A binder for this site on a VOC family virulence protein from unclassified Candidatus Rokubacteria faces a mixed surface, where charged side chains and exposed backbone lie beside aromatic and aliphatic groups. Covering nonpolar surface is generally favorable, but any polar group stripped of water needs a new partner. All structures and binding outcomes here are computed predictions, not measurements.

The target sequence is: MSNLNLDRLDHLVLTVRDVDQTCGFYQRVLGMEIETFGRGRTALRFGRHKINVERAEHPTPIHLCFITNAPLADWVEHLKACGVALRDGPVKRSGAEGPIDSIYLDDPDQNSIEVSTYPAPSQDKR

The starting binder is a nanobody (VHH): QWQLVESGGGLVQAGGSLRLSCTASGFTFPINLMGWYRQTAGNEREWVAAITSGGITYYADSVKGRFTISRDNAKNTVYLQMNSLKPEDTAVYYCAARVILSRRTLSFKIYWGQGTPVTVSS

Here is the predicted structure of the unmutated complex.
């Protein structure tokens, strides 16, 4: 028997009321790419990751946290230019690998989208 | 130097039509999405329509069925055909181009045109 492990989260499934509306929002606002395949199946791609998007009449909102390498101030200006309300932040939160700075927005189905950075460590010799 | 040059705005009566154009030039990175936003005084910008480099189109619910976005790849130009115009369509219309800065990371930037005003009188 081999040692068992989970290596990574490969993808998740997001259920939404309107697939085209959601995919358009994530592409315009978050810079994800839309991939269509099969008979009407849709995914959002970003970096090395994938979110499958499926229609549901009564989706339950979830919370998603994405890490960015861009300054959060640039994201704030971008959201303003796109007419997307910033719900909260920048604020400090706890990420999987330690403290993060985060901003929050909502998607069309009220899913909470967190965009976060890990701060570089600093050493103050004084 | 990059440019996004908008044209086609103006004054039109309700029920009328206008065709907006936006020509992109001078971009050193690929544009993968172009589209239109609009803004009225004192309000946030509102997305209207978008078209991918592959020709896939998306529309806001408020304009679906009345507006058509199209592209001419040879001229690097997108068009917004606006039919059955209503007074609530009155706004400054902005062209936007989304550029991919790295295919590895999919980092991107959005560039904005200067805006072209549209007034729909009742």
């Amino acid at each position: 028997m081999s040692n068992l492990n989970l290596d990574r989260l490969d993808h998740l499934v997001l259920t939404v009321r309107d697939v085209d509306q959601t995919c358009g929002f994530y592409q315009r606002v978050l810079g994800m790419e839309i991939e269509t395949f099969g008979r009407g199946r849709t995914a959002l791609r970003f970096g090395r990751h994938k979110i499958n998007v499926e229609r549901a009449e009564h989706p339950t909102p979830i919370h998603l946290c994405f890490i960015t390498n861009a300054p959060l101030a640039d994201w704030v200006e971008h959201l303003k230019a796109c007419g997307v309300a910033l719900r909260d932040g920048p604020v400090k939160r706890s990420g999987a690998e330690g403290p993060i700075d985060s901003i929050y927005l909502d998607d069309p189905d009220q899913n909470s989208i967190e965009v976060s950075t890990y701060p570089a460590p600093s050493q103050d010799k004084r | 130097q990059w440019q996004l040059v908008e044209s086609g705005g103006g004054l039109v009566q309700a029920g009328g039509s206008l065709r907006l154009s936006c020509t992109a030039s001078g971009f050193t990175f690929p544009i993968n999405l172009m589209g239109w936003y609009r803004q009225t005084a004192g309000n946030e910008r509102e997305w209207v329509a978008a078209i991918t480099s592959g020709g896939i189109t998306y529309y806001a619910d408020s304009v679906k069925g009345r507006f058509t976005i199209s592209r001419d790849n040879a001229k690097n130009t997108v068009y917004l055909q606006m039919n059955s115009l209503k007074p609530e369509d009155t706004a400054v219309y902005y062209c936007a181009a989304r550029v991919i800065l790295s295919r590895r990371t999919l980092s991107f930037k959005i560039y904005w045109g200067q805006g072209t005003p549209v007034t729909v009188s009742s």

Residues are numbered sequentially along each chain, not by an antibody scheme. Each candidate is made from, and compared with, the best design so far, called the current lead.

## Candidate 1: T105R

Is the T105R variant expected to keep, gain or lose binding?

Result: It is likely to lose a great deal. In the binder's CDR3 loop, T105 only grazes target G47, yet with arginine the binder has no reliable placement. A long, charged side chain may disturb the loop, but so faint a contact does not explain the loss. T105 stays.

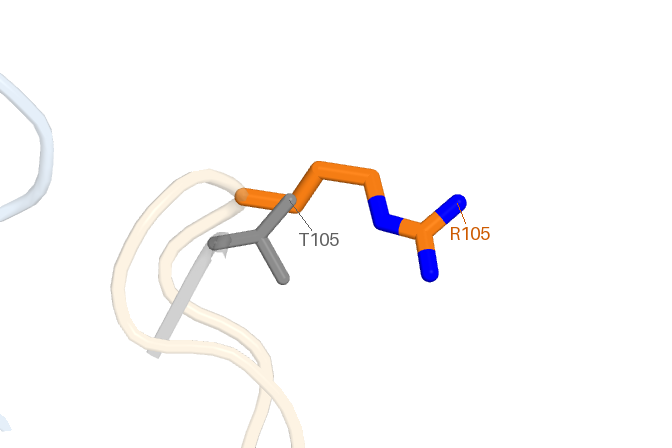
T105R is shown with no target residue near enough to draw; in close-ups, the old side chain is gray, the new one orange and target residues blue. Each close-up shows one of several predicted models, with close polar atoms joined by dashes; the text counts only contacts that most of the models share.

## Candidate 2: Y58N/R104E

How does Y58N/R104E rate as a change to binding?

Result: Beneficial, most likely. In CDR2, Y58 rests against target I34, whereas N58 hydrogen-bonds to the backbone of target D20. Binder position 104 has no lasting contact before or after its charge is reversed. Either the new bond or the altered charge could help, and both edits enter the current lead.

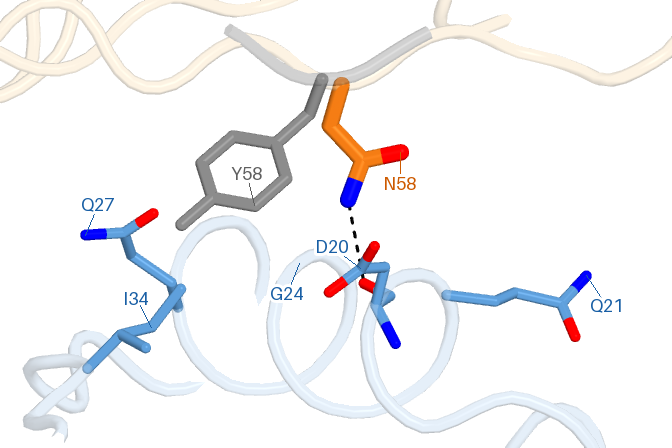
Y58N is shown with target D20, Q21, G24, Q27 and I34.

## Candidate 3: F108L

Should I expect F108L to boost binding?

Result: No, expect a steep decline. The ring of F108, in CDR3, nestles among target L30, G31, W75 and H78. With leucine, no convincing complex emerges. Leucine is also hydrophobic, so this patch probably needs the ring's size or flat shape. F108 stays.

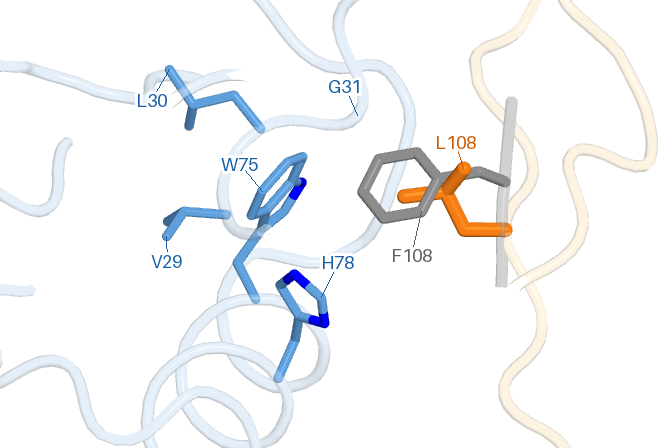
F108L is shown with target V29, L30, G31, W75 and H78.

## Candidate 4: N58Y/L106H

Is it true that N58Y/L106H is predicted to bind more poorly than the current lead?

Result: Yes, far more poorly in the prediction. In the lead, N58 bonds to the backbone of target D20, and L106 in CDR3 lies against target F46. The variant cannot be placed with confidence. Removing the asparagine or setting a more polar histidine beside F46 could be responsible, and neither edit is kept.

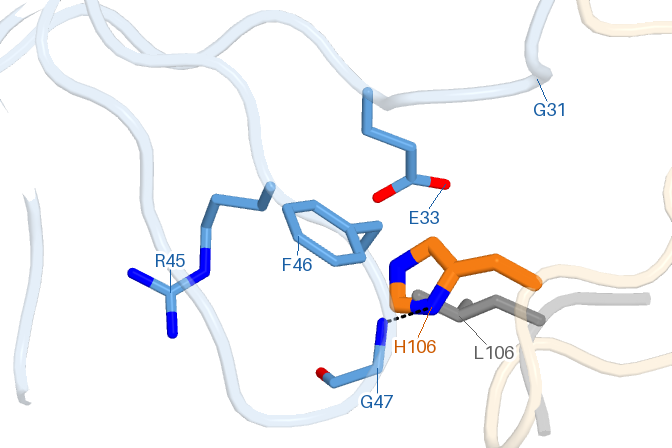
L106H is shown with target G31, E33, R45, F46 and G47.

## Candidate 5: R98Q

If a binder differs from the current lead only by R98Q, how does its affinity compare?

Result: Its predicted affinity is higher. R98, in CDR3, touches target G31, bonds to its backbone and forms a salt bridge with target E33. Q98 instead hydrogen-bonds to the backbone of target Q27. Binder R103 takes over the salt bridge and binder L106 gains contact with target G31 and M32, while binder N32 loses its hydrogen bond to E33. The shorter, neutral amide may fit better while another residue pairs the charge. R98Q is carried forward.

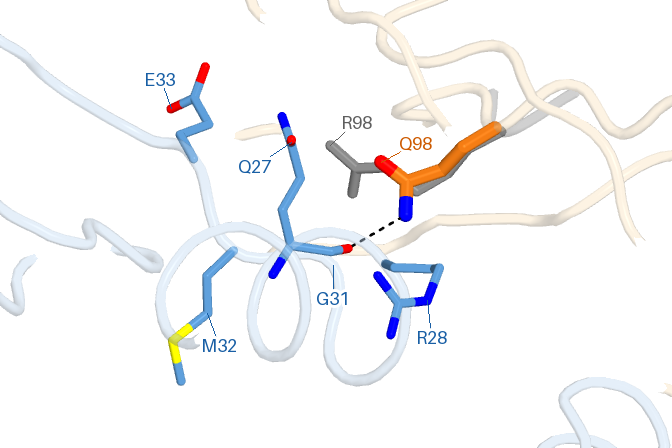
R98Q is shown with target Q27, R28, G31, M32 and E33.

## Candidate 6: F108Q

If I introduce F108Q, does binding go down?

Result: Yes, predicted binding drops sharply. Without the ring against target L30, G31, W75 and H78, the binder's position becomes uncertain. A polar amide is presumably a poor cover for this largely nonpolar patch. The lead is unchanged.

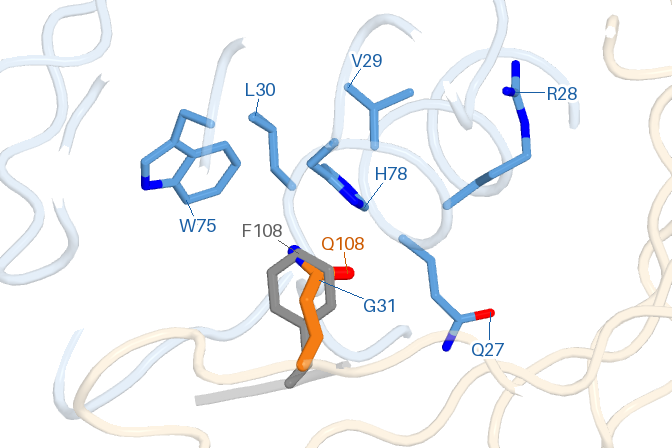
F108Q is shown with target Q27, R28, V29, L30, G31, W75 and H78.

## Candidate 7: F108N/I110L

Would F108N/I110L be expected to keep, gain or lose binding?

Result: A large loss is likely. Binder F108 and its CDR3 neighbor I110 both lean on target H78, and replacing them leaves no dependable bound arrangement. Earlier candidates make the missing ring the main suspect, though this pair cannot separate the edits. Both are dropped.

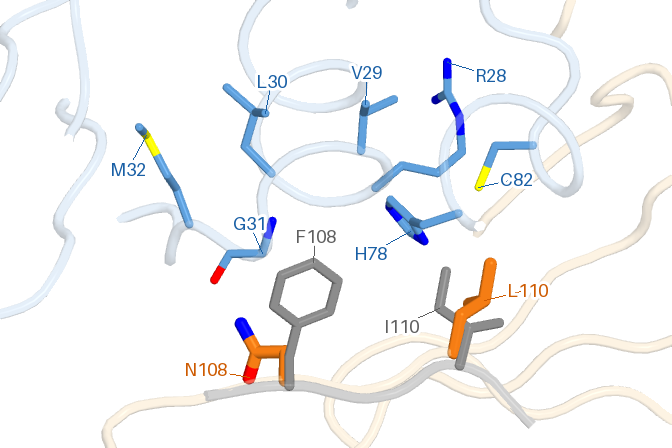
F108N/I110L is laid onto the earlier design's pose, with target R28, V29, L30, G31, M32, H78 and C82.

## Candidate 8: I110L

How would you rate I110L alone?

Result: Neutral, most likely. Leucine meets target H78 as isoleucine does, and binder L106 loses contact with target G31 and M32 at no evident cost. This tolerance points to F108N as the trouble in the previous candidate. The lead retains I110.

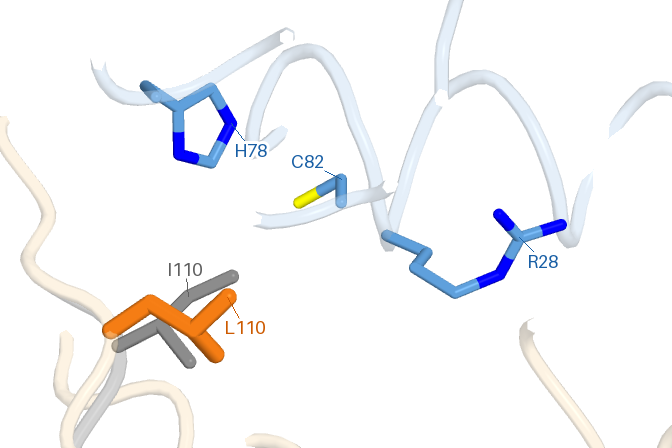
I110L is shown with target R28, H78 and C82.

## Candidate 9: I110V

Should I expect I110V to strengthen binding?

Result: Yes, a boost is likely. Isoleucine sits against target H78, while the smaller valine only brushes it. Reduced contact does not itself explain a gain, although trimming this side chain might let neighboring residues settle better. I110V joins the current lead.

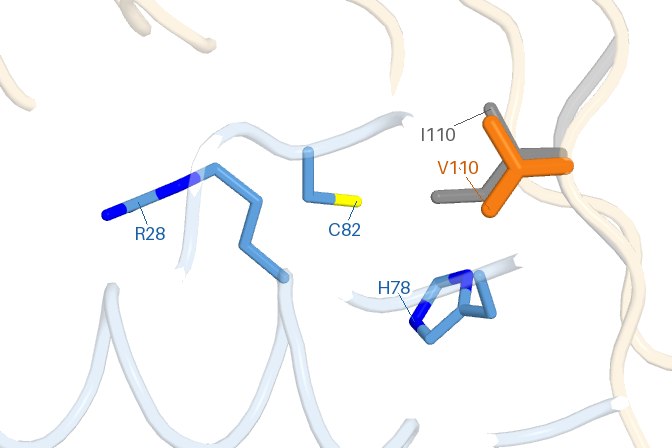
I110V is shown with target R28, H78 and C82.

## Candidate 10: Q98R

A colleague thinks Q98R binds more poorly than the current lead. Does the prediction agree?

Result: Yes, modeled binding is much weaker. The restored arginine touches target G31 but gives up the bond to the backbone of target Q27. Binder Y37 loses contact with target R28, and binder R103 loses its salt bridge to target E33, which R98 does not reclaim. The longer, charged side chain seems to unsettle the surrounding interface. Q98 stays.

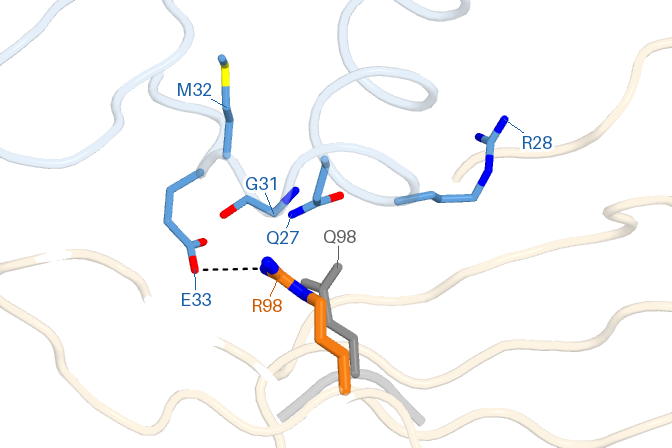
Q98R is shown with target Q27, R28, G31, M32 and E33.

## Candidate 11: Q98N/F108L

Imagine the current lead with Q98N/F108L. How would its affinity compare?

Result: Lower affinity is predicted. The hydrogen bond from binder position 98 moves from the backbone of target Q27 to that of R28. L108 reaches target G31 but not L30, W75 or H78. Binder Y37 gains a hydrogen bond to target R28, and binder I100 meets G31. These additions apparently fall short of compensating, though each edit's share is unknown. Neither is kept.

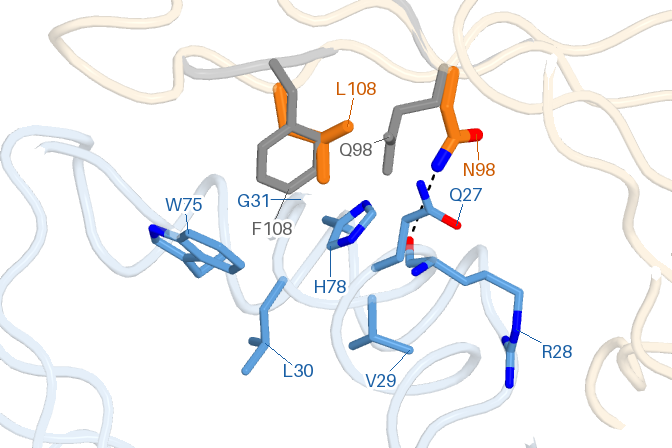
Q98N/F108L is shown with target Q27, R28, V29, L30, G31, W75 and H78.

## Candidate 12: L33F

Does binding go down if I introduce L33F?

Result: Yes, it is expected to drop. At this CDR1 position, both side chains lie against target Q27 and R28, but with phenylalanine the binder's framework residue Y37 loses its contact with R28. The bulkier ring may disturb that packing without finding a new partner. L33 stays.

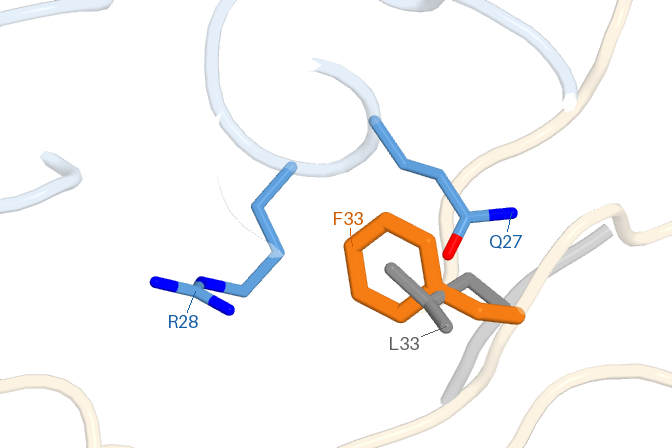
L33F is shown with target Q27 and R28.

## Candidate 13: N58G/F108N

Is N58G/F108N likely to keep, gain or lose binding?

Result: It is likely to lose heavily, and no trustworthy complex is found. Glycine has no side chain to bond with the backbone of target D20, and asparagine is a small, polar substitute for the ring beside target W75 and H78. The loss fits the other edits at binder position 108, so it says little about glycine alone. The lead stands.

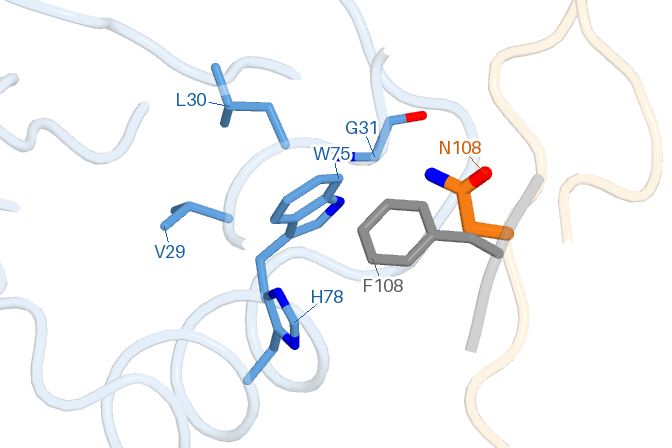
F108N is shown with target V29, L30, G31, W75 and H78.

## Candidate 14: E104T

How does E104T rate for binding?

Result: Most likely neutral. E104, in CDR3, has no persistent target partner, and threonine only skims target G47. Glutamate itself therefore seems unnecessary, although removing arginine may still have helped in candidate 2. The lead keeps E104.

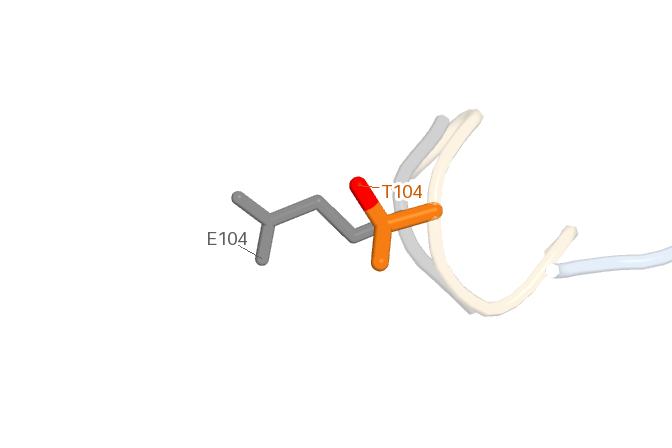
E104T is shown with no target residue close enough to draw.

## Candidate 15: F108Q

With V110 now in place, should I expect F108Q to boost binding?

Result: No, expect a large decline. This time Q108 hydrogen-bonds to the backbone of target V29 and L30, replacing the ring's packing against L30, G31, W75 and H78. Such bonds probably do little more than replace bonds to water, leaving the lost nonpolar contact unpaid for. F108 stays.

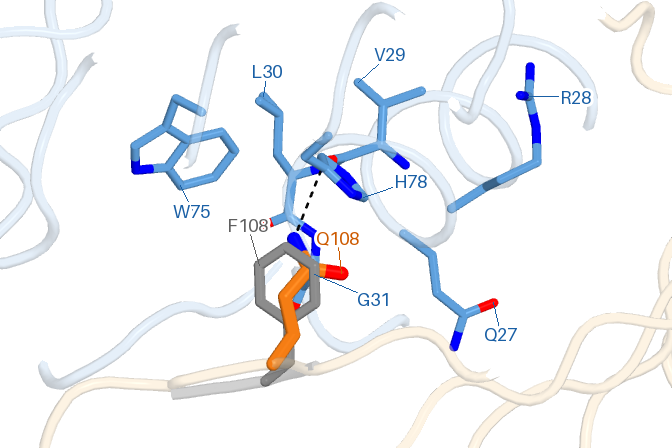
F108Q is shown with target Q27, R28, V29, L30, G31, W75 and H78.

## Candidate 16: L106D

Is it true that L106D is expected to bind more poorly than the current lead?

Result: Yes, weaker binding is predicted. Binder L106 rests against target E33 and F46. Aspartate still touches F46 and adds a hydrogen bond to the backbone of target G47, but loses the E33 contact. A negative charge is plausibly unwelcome near a glutamate and an aromatic ring. L106 stays.

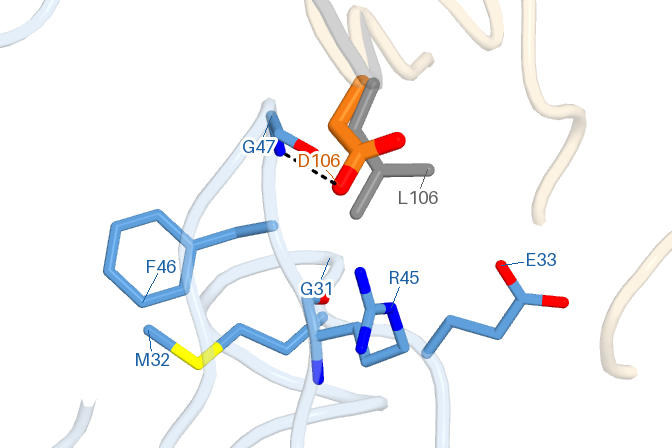
L106D is shown with target G31, M32, E33, R45, F46 and G47.

## What this target wants

The best design overall is candidate 9, which carries Y58N/R98Q/R104E/I110V. It is predicted to bind far better than the start, and its interface is modeled with confidence.

Its sequence is: QWQLVESGGGLVQAGGSLRLSCTASGFTFPINLMGWYRQTAGNEREWVAAITSGGITNYADSVKGRFTISRDNAKNTVYLQMNSLKPEDTAVYYCAAQVILSRETLSFKVYWGQGTPVTVSS

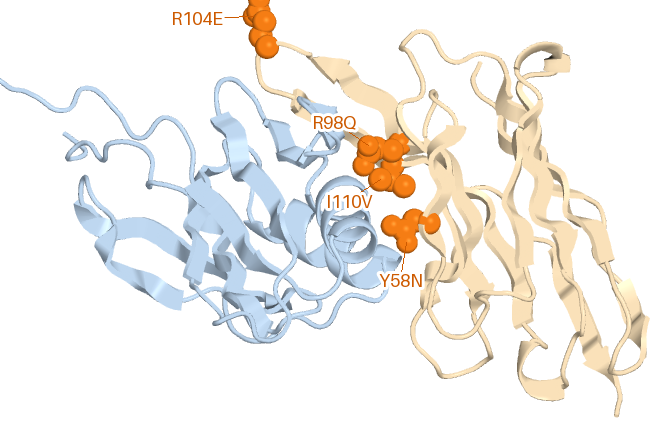
The whole final complex is shown with the target pale blue, the binder pale orange and side chains that differ from the start as orange spheres.

The predictions most consistently favor an aromatic ring at binder position 108, where phenylalanine covers target L30, G31, W75 and H78. They also favor glutamine at 98, bonded to the backbone of target Q27, with binder R103 pairing with target E33. Leucine suits both binder position 106, against target E33 and F46, and position 33, against target Q27 and R28. A small valine is preferred at 110. Binder N58 bonds to the backbone of target D20, though its benefit is seen only together with R104E. The unedited framework completes the interface, with Y37 on target R28 and C82, W47 on R28, and W112 on target A81.

In the binder, the predictions argue against smaller or polar side chains at 108, arginine at 98 or 105, aspartate at 106 and phenylalanine at 33. At 106 and 108, they favor keeping nonpolar packing over trading it for new hydrogen bonds.